# Refining a helical minibinder against a MarR family regulator

The surface this binder covers is made of several helices and their adjoining loops, on a DNA-binding transcriptional regulator of the MarR family. One helix mixes hydrophobic side chains with arginines, its neighbours offer a nonpolar stretch edged by aspartates, and a proline-bearing loop lies to the side.

Target sequence: MAQETLQLLVAMHRIVRHLRRTRTTTVLHPTQFLALMLIADEQPIRIGEIAARVPCSQPTATTTVAALESAGLARREQDPVDGRATAVVLTDAGRDMVDASGRQAAEELAKLLRRLDDDDRELVLRAGSVLSRLADGL

Starting binder, 77 residues: SRERMRRMIRILHRLMRRLQRIMRRLREENGVSDIDDSAFDSDDEGGSPYARPMSILRDLLYFAMLQRWRFKKELRQ

Modelled complex:
């Protein structure tokens, strides 16, 4: 049981890593991508909050946001409520990249499933159905 | 179907917060150094017992965030 559970976790991890590596956004490093996704979900968001939630150090969060700005995916703006604070938001290009990444991940998973023979593909889809029922019970 | 999507969005949010807490605690227990992104993509089996669990957690967080974003976008349509 414990050994089989670990094998499943490792296999899932390898698949997710593959999906991440095959995206067209290979210019962004994993930390930069996590920050981009966090900004998409929580914007306007301050750099200190990005550090807390990625999570990473404050210097890494600062460098990461600077890289996203340099790539044209995010920008800083003055907080309209607290003029002394700055916040980070996505640009239109940043939003487009997040949307495209989601579509690309789904397409790559579909490609992987098509490589399986019919018996294995049905087994995986059946396992997915079982996992979905488990998740519904949470 | 829309109610199931709202439920999944909430479940994924709770998962994200739990993953973030575990990662933060793991960083504190092993020092505050950030993991190098180049090591993040490696299949290297050597190195610190801290680095491999953190790499797994980061991939799970990435996946949870991406799926939550997709559900939220579908719900707005």
């Amino acid at each position: 049981m414990a050994q089989e559970t670990l094998q499943l976790l490792v296999a899932m991890h390898r698949i997710v890593r593959h999906l991440r590596r095959t995206r067209t956004t290979t210019v962004l490093h994993p930390t930069q991508f996590l920050a981009l996704m966090l900004i998409a979900d929580e914007q306007p968001i301050r750099i200190g909050e990005i550090a807390a939630r990625v999570p990473c150090s404050q210097p890494t969060a600062t460098t990461t946001v600077a890289a996203l700005e340099s790539a044209g995916l995010a920008r800083r703006e003055q907080d309209p409520v607290d003029g002394r604070a700055t916040a980070v938001v996505l640009t239109d290009a940043g939003r487009d990249m997040v949307d495209a990444s989601g579509r690309q991940a789904a397409e790559e998973l579909a490609k992987l499933l098509r490589r399986l023979d019919d018996d294995d593909r049905e087994l995986v889809l059946r396992a997915g159905s079982v996992l979905s029922r488990l998740a519904d019970g949470l | 179907s829309r109610e199931r999507m709202r439920r999944m969005i909430r479940i994924l949010h709770r998962l994200m917060r739990r993953l973030q807490r575990i990662m933060r605690r793991l960083r504190e227990e092993n020092g505050v150094s950030d993991i190098d992104d180049s090591a993040f993509d490696s299949d290297d089996e050597g190195g610190s017992p801290y680095a491999r669990p953190m790499s797994i957690l980061r991939d799970l967080l990435y996946f949870a965030m991406l799926q939550r974003w997709r559900f939220k976008k579908e719900l707005r349509q």

The binder's third helix makes most of the contacts, while its first reaches the loop and its second touches the target more lightly. All structures and binding outcomes here are computational predictions, not measurements. Each variant is made from the template, meaning the best design so far, and is judged against it.

## F63N

Binder Phe63, in the third helix, rests against target Val16. Replacing it with asparagine is expected to reduce affinity. Asn63 still reaches the valine, and binder Asp59 now touches it too, but a small polar amide is probably a poorer partner for those methyl groups than an aromatic ring. Phe63 stays.

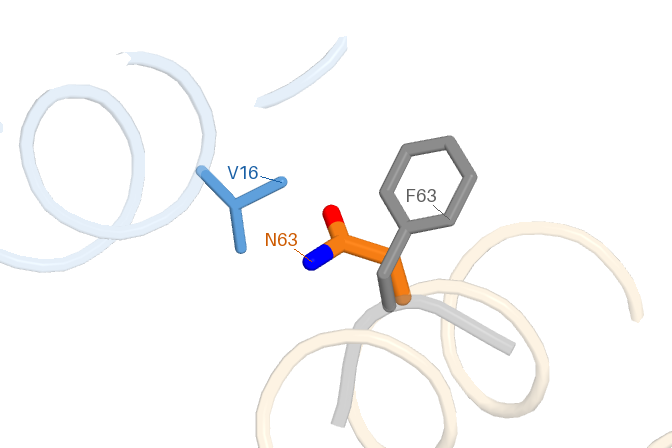
F63N beside target Val16, with the old side chain in gray, the new one in orange and the target in blue. Dashes in these pictures mark polar contacts in a single prediction; some don't hold up in repeat predictions, and the text doesn't count them.

## L60F

Leu60, in the same binder helix, has no consistent contact with the target. With phenylalanine here, the modelled interface improves, and the variant becomes the template.

The ring lies against target Leu9, Met12, His13 and Val16, along one face of a helix. Elsewhere, binder Arg27, Asp43 and Phe63 pick up target Pro55, Arg17 and Leu19, respectively. The larger side chain seems to cover a mostly nonpolar patch that leucine cannot hold on to.

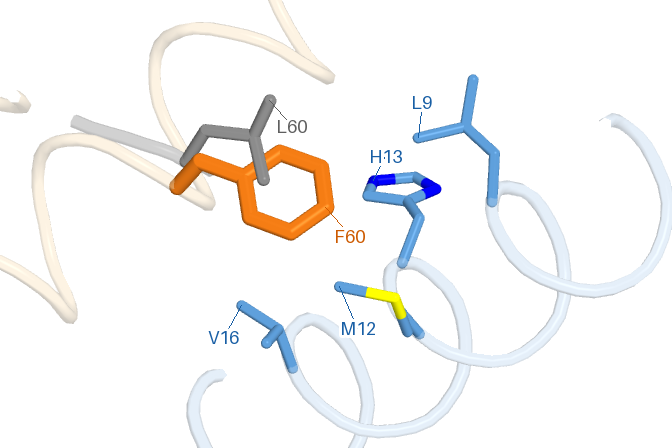
L60F with target Leu9, Met12, His13 and Val16.

## D59F and M65A

Both substitutions fall in the third helix. Binder Asp59 hydrogen-bonds to target His13, lies against Arg17 and forms a salt bridge with Arg20, while binder Met65 covers target Leu34, Met37 and Leu38. The predicted effect is strongly negative, and neither change is kept.

The variant has no reliable bound arrangement to inspect. It removes a charge partner from a basic patch and bulk from a hydrophobic one, and either could be costly.

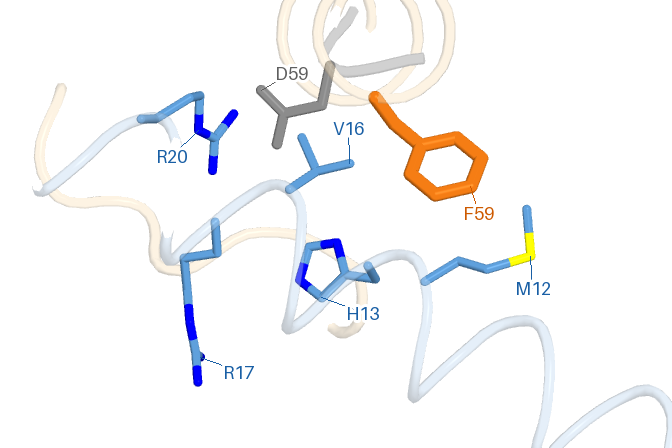
D59F with target Met12, His13, Val16, Arg17 and Arg20.

## M65Q

Here binder Met65 alone changes, putting glutamine over target Leu34, Met37 and Leu38. This variant is expected to be a weaker binder, so the template stands.

Gln65 keeps only Met37 of those partners, and binder Trp69, a turn away, loses its packing against target Arg95 and Asp99. Glutamine is about as long as methionine, which points to polarity as the likely problem: an amide gives up water here and gets little in return.

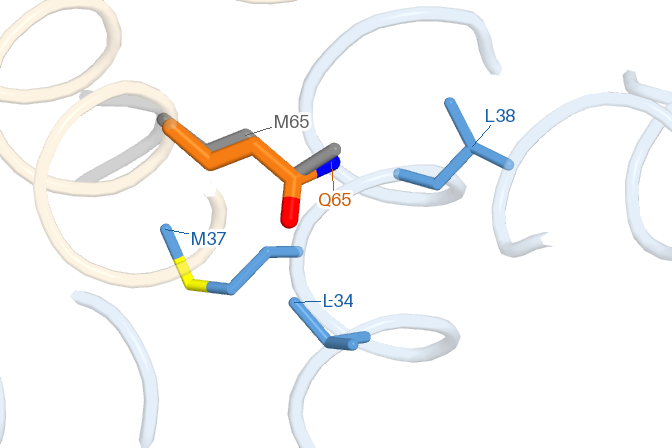
M65Q with target Leu34, Met37 and Leu38.

## Y62W

Binder Tyr62, also in the third helix, sits against target Arg20 and Phe33 and hydrogen-bonds to Arg23. Tryptophan is predicted to improve binding and is carried forward with Phe60.

The indole keeps target Arg20 and Phe33 and adds Val16 and Leu19. That broader nonpolar coverage apparently outweighs the lost hydrogen bond. It also comes with two possible costs: binder Asp43 no longer lies against target Arg17, and the binder's own Arg17 comes close to the similarly charged target Arg53.

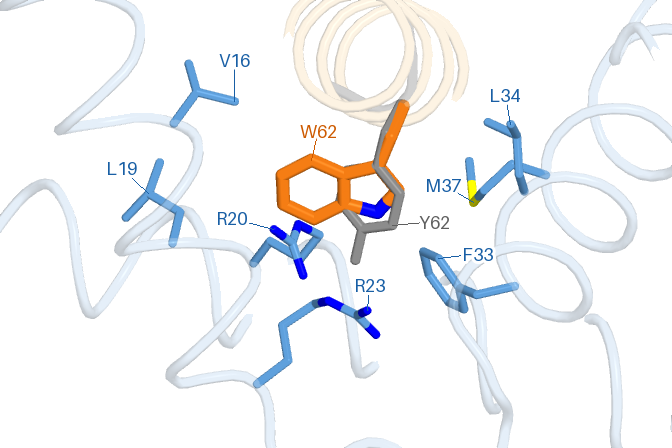
Y62W with target Val16, Leu19, Arg20, Arg23, Phe33, Leu34 and Met37.

## I11W and K72Y

Ile11, in the binder's first helix, contacts target Ala135 and Asp136, and Lys72, in its third, just grazes target Asp41. Making both aromatic is expected to reduce affinity sharply, and the pair is discarded.

No dependable pose emerges. Tryptophan may be too bulky near the target's C-terminus, or tyrosine may forfeit a useful attraction to the aspartate, but the two effects cannot be separated.

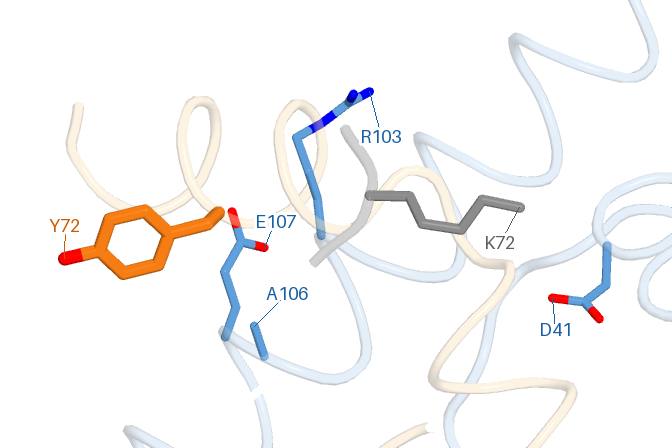
K72Y, overlaid on the template's pose, with target Asp41, Arg103, Ala106 and Glu107.

## F40T and L66H

Binder Phe40, in the second helix, leans on target Pro30. Binder Leu66, in the third, fits against target Met37, Ser101 and Gly102. With threonine and histidine in their places, the modelled interface deteriorates, and the template is unchanged.

Thr40 has no lasting contact. His66 keeps the leucine's partners, adds target Phe33 and hydrogen-bonds to Ser101. The cost could come from uncovering the proline, from burying a polar ring, or from both.

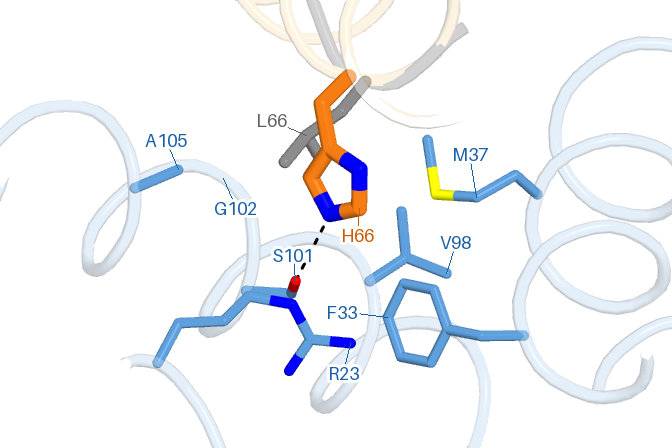
L66H with target Arg23, Phe33, Met37, Val98, Ser101, Gly102 and Ala105.

## L66R

This variant changes only binder Leu66, again opposite target Met37, Ser101 and Gly102. Arginine is predicted to impair binding severely, so leucine remains.

Arg66 still touches Met37 and Ser101 and hydrogen-bonds to the serine's backbone, but it loses Gly102 and brings its charge near target Arg23. Binder Trp69 also loses its packing on target Asp99. Repulsion and the cost of burying a charge probably exceed the value of the new bond.

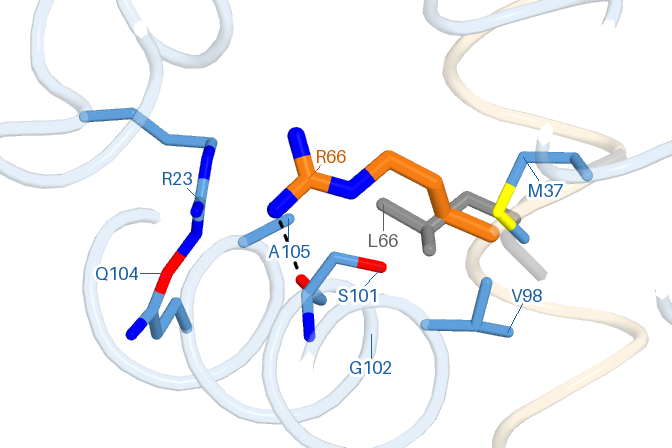
L66R with target Arg23, Met37, Val98, Ser101, Gly102, Gln104 and Ala105.

## M8V

Met8, in the binder's first helix, only brushes target Ser132. The valine variant is expected to be a much weaker binder and is dropped.

It cannot be placed on the target with confidence, and so slight an original contact does not explain the result. Valine is β-branched and favors helices less than methionine does, so the binder's own fold may suffer.

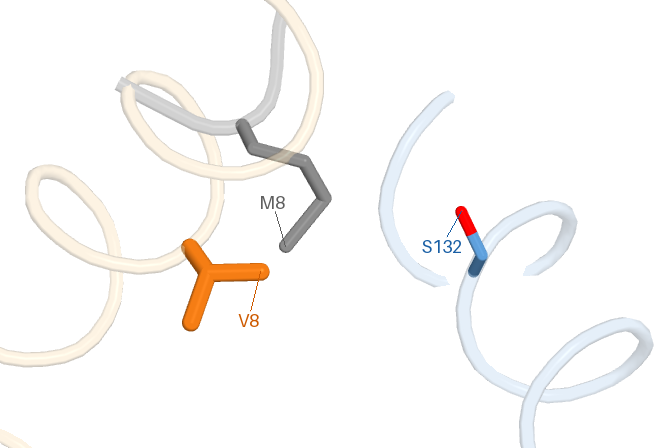
M8V, overlaid on the template's pose, with target Ser132.

## S33E and M65L

Ser33 lies in a binder loop with no regular target partner, and binder Met65 covers target Leu34, Met37 and Leu38. Together, glutamate and leucine are expected to enhance affinity, and both enter the template.

Glu33 likewise finds no partner. Leu65 contacts target Met37, Leu38 and Asp41. Binder Met54 now reaches target Pro55, and binder Lys72 hydrogen-bonds to the backbone of target Asp41, although binder Ile11 and Phe63 let go of target Ala135 and Leu19, respectively. Leucine preserves the nonpolar character that glutamine lacks, which makes it a plausible contributor, but neither substitution is tested alone.

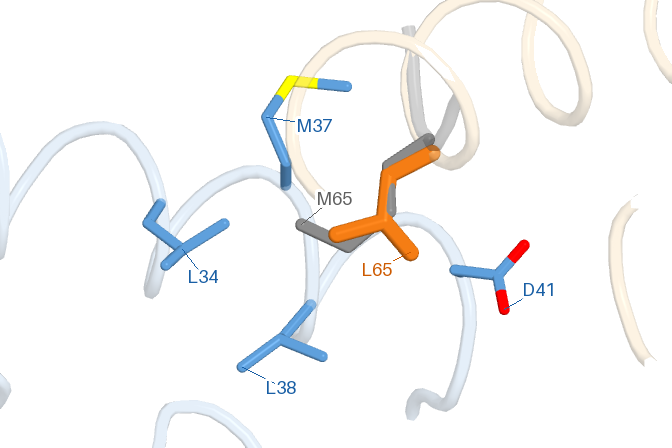
M65L with target Leu34, Met37, Leu38 and Asp41.

## M16K and W69F

Binder Met16, in the first helix, skims target Asp41 and Glu42. Binder Trp69, in the third, nestles among target Ala40, Leu90, Arg95, Val98 and Asp99, hydrogen-bonding to the last. For lysine and phenylalanine together, the predicted effect is negative and large, and the template is retained.

There is no trustworthy pose. The smaller ring may leave its site underfilled, and the lysine may disturb the first helix, but this variant cannot apportion the loss.

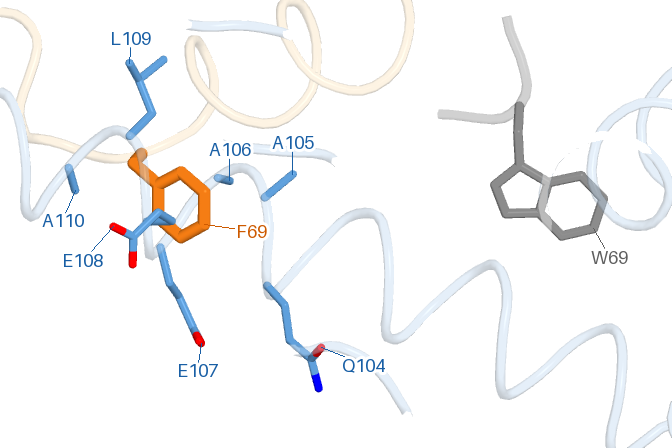
W69F, overlaid on the template's pose, with target residues Gln104 through Ala110.

## F40I

In the current template, binder Phe40 rests on target Pro30, and its backbone hydrogen-bonds to target Arg20. With isoleucine, the modelled interface deteriorates markedly, so Phe40 is kept.

Ile40 makes no stable contact, and binder Asp37 loses target His29. Binder Phe63 regains target Leu19, but binder Lys73 approaches the positive charge of target Arg103. Neither isoleucine nor the earlier threonine holds the proline, suggesting that the flat ring helps seat the second helix.

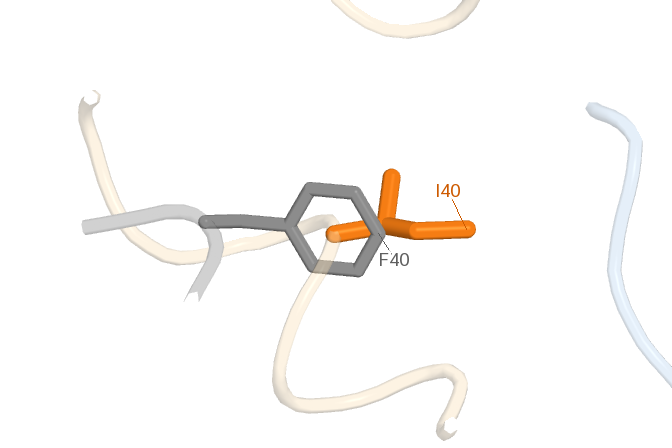
F40I, with the template overlaid on the variant's pose and no target residue near enough to draw.

## D41E

The binder's Asp41, in the second helix, forms a salt bridge with target Arg20. Lengthening it to glutamate leaves predicted binding essentially unchanged, and the template keeps aspartate.

Glu41 has only glancing contact with target Arg21 and Pro30. The salt bridge thus seems to contribute little, perhaps because binder Asp59 also pairs with that arginine.

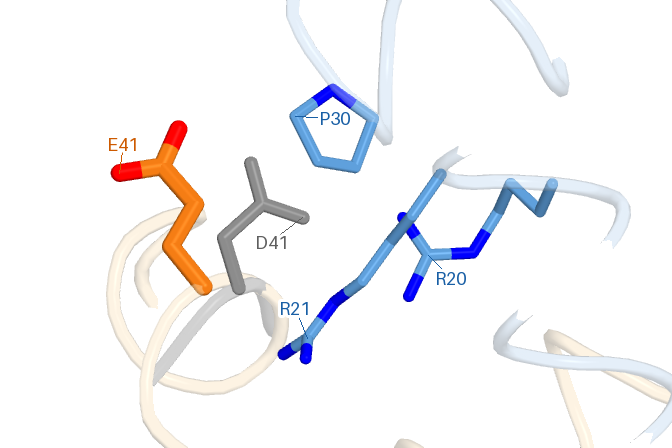
D41E with target Arg20, Arg21 and Pro30.

## I56Y and D59N

In the third helix, binder Ile56 touches target His13, and binder Asp59 engages target His13, Arg17 and Arg20. Substituting tyrosine and asparagine is predicted to impair binding, and neither is adopted.

Tyr56 spreads over target Leu9, Val10 and His13, and Asn59 hydrogen-bonds to target His13 and Arg20. The binder's first helix gains contacts too. However, the salt bridge from position 59 is gone, and binder Trp69 loses target Leu90. Neutralizing the aspartate beside two arginines is a plausible cause, though the tyrosine may share responsibility.

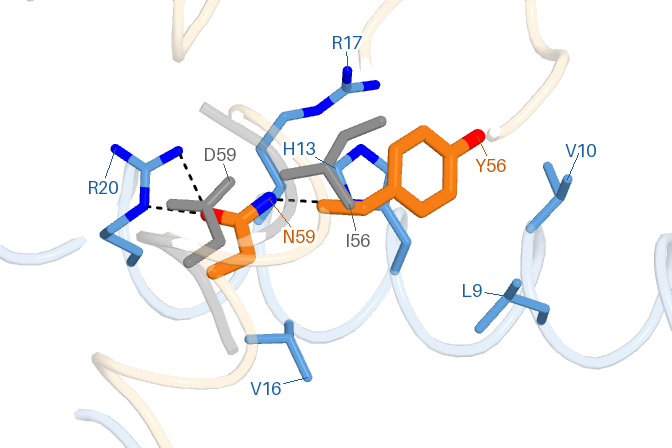
I56Y and D59N with target Leu9, Val10, His13, Val16, Arg17 and Arg20.

## W69F

Binder Trp69, set among target Ala40, Leu90, Arg95, Val98 and Asp99, now becomes phenylalanine with no accompanying change. This is expected to reduce affinity greatly, and tryptophan stays.

Again no convincing pose is found, so this substitution suffices for a large loss without M16K. Phenylalanine has less surface than the indole and no NH to donate to target Asp99, and both differences may matter.

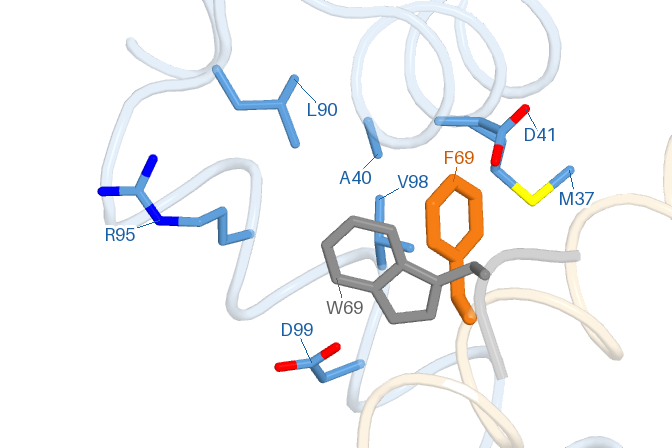
W69F with target Met37, Ala40, Asp41, Leu90, Arg95, Val98 and Asp99.

## M23R

Met23, in the binder's first helix, lies against Pro55 in the target's loop. The arginine variant is expected to be a far weaker binder and is set aside.

Its placement on the target is uncertain. A charged group is probably a poor substitute for methionine against the nonpolar proline ring, and it adds positive charge to a helix already rich in arginine.

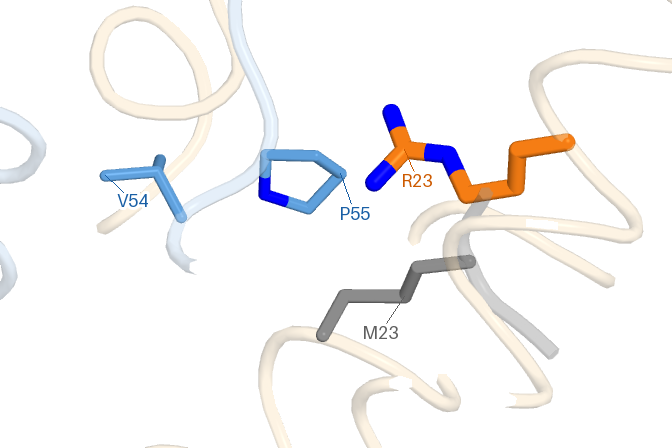
M23R, overlaid on the template's pose, with target Val54 and Pro55.

## The resulting design and what the target asks for

The best design carries S33E, L60F, Y62W and M65L, and it is predicted to bind far better than the start, with a confidently modelled interface.

Final sequence: SRERMRRMIRILHRLMRRLQRIMRRLREENGVEDIDDSAFDSDDEGGSPYARPMSILRDFLWFALLQRWRFKKELRQ

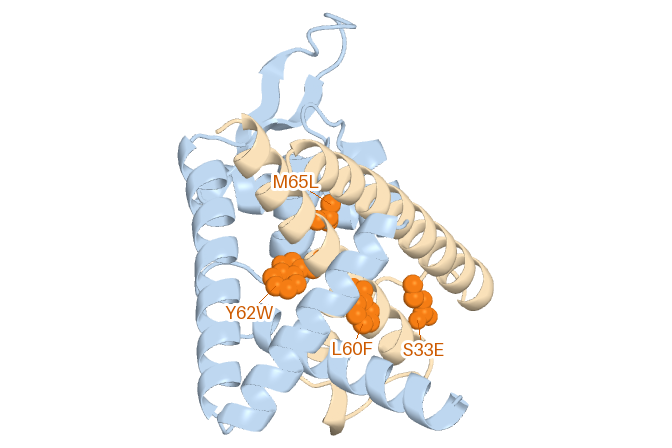
The whole final complex, with the target in pale blue, the binder in pale orange and the substituted side chains as orange spheres.

The predictions favor a binder whose third helix presents a broad hydrophobic face. Phe60 and Trp62 cover the target helix around Val16, where larger aromatic side chains do better than the originals. Leucines suit positions 65 and 66, beside target Met37. Position 69 calls for tryptophan, which both fills its site and hydrogen-bonds to target Asp99. Beyond this helix, the predictions favor keeping binder Phe40 on target Pro30 and binder Met23 on target Pro55.

Complementary charges border that core. Binder Asp59 pairs with target Arg20 and appears worth keeping acidic, although it is never changed alone. Binder Arg68 and Lys72 pair with target Asp41, and binder Lys73 with target Asp99.

The changes to avoid, on these predictions, are polar or charged side chains at binder positions 23, 63, 65 and 66, a smaller ring at 69, and β-branched replacements at 8 or 40. An added hydrogen bond need not repay lost nonpolar packing, and a residue that hardly meets the target, such as binder Met8, is not necessarily free to change.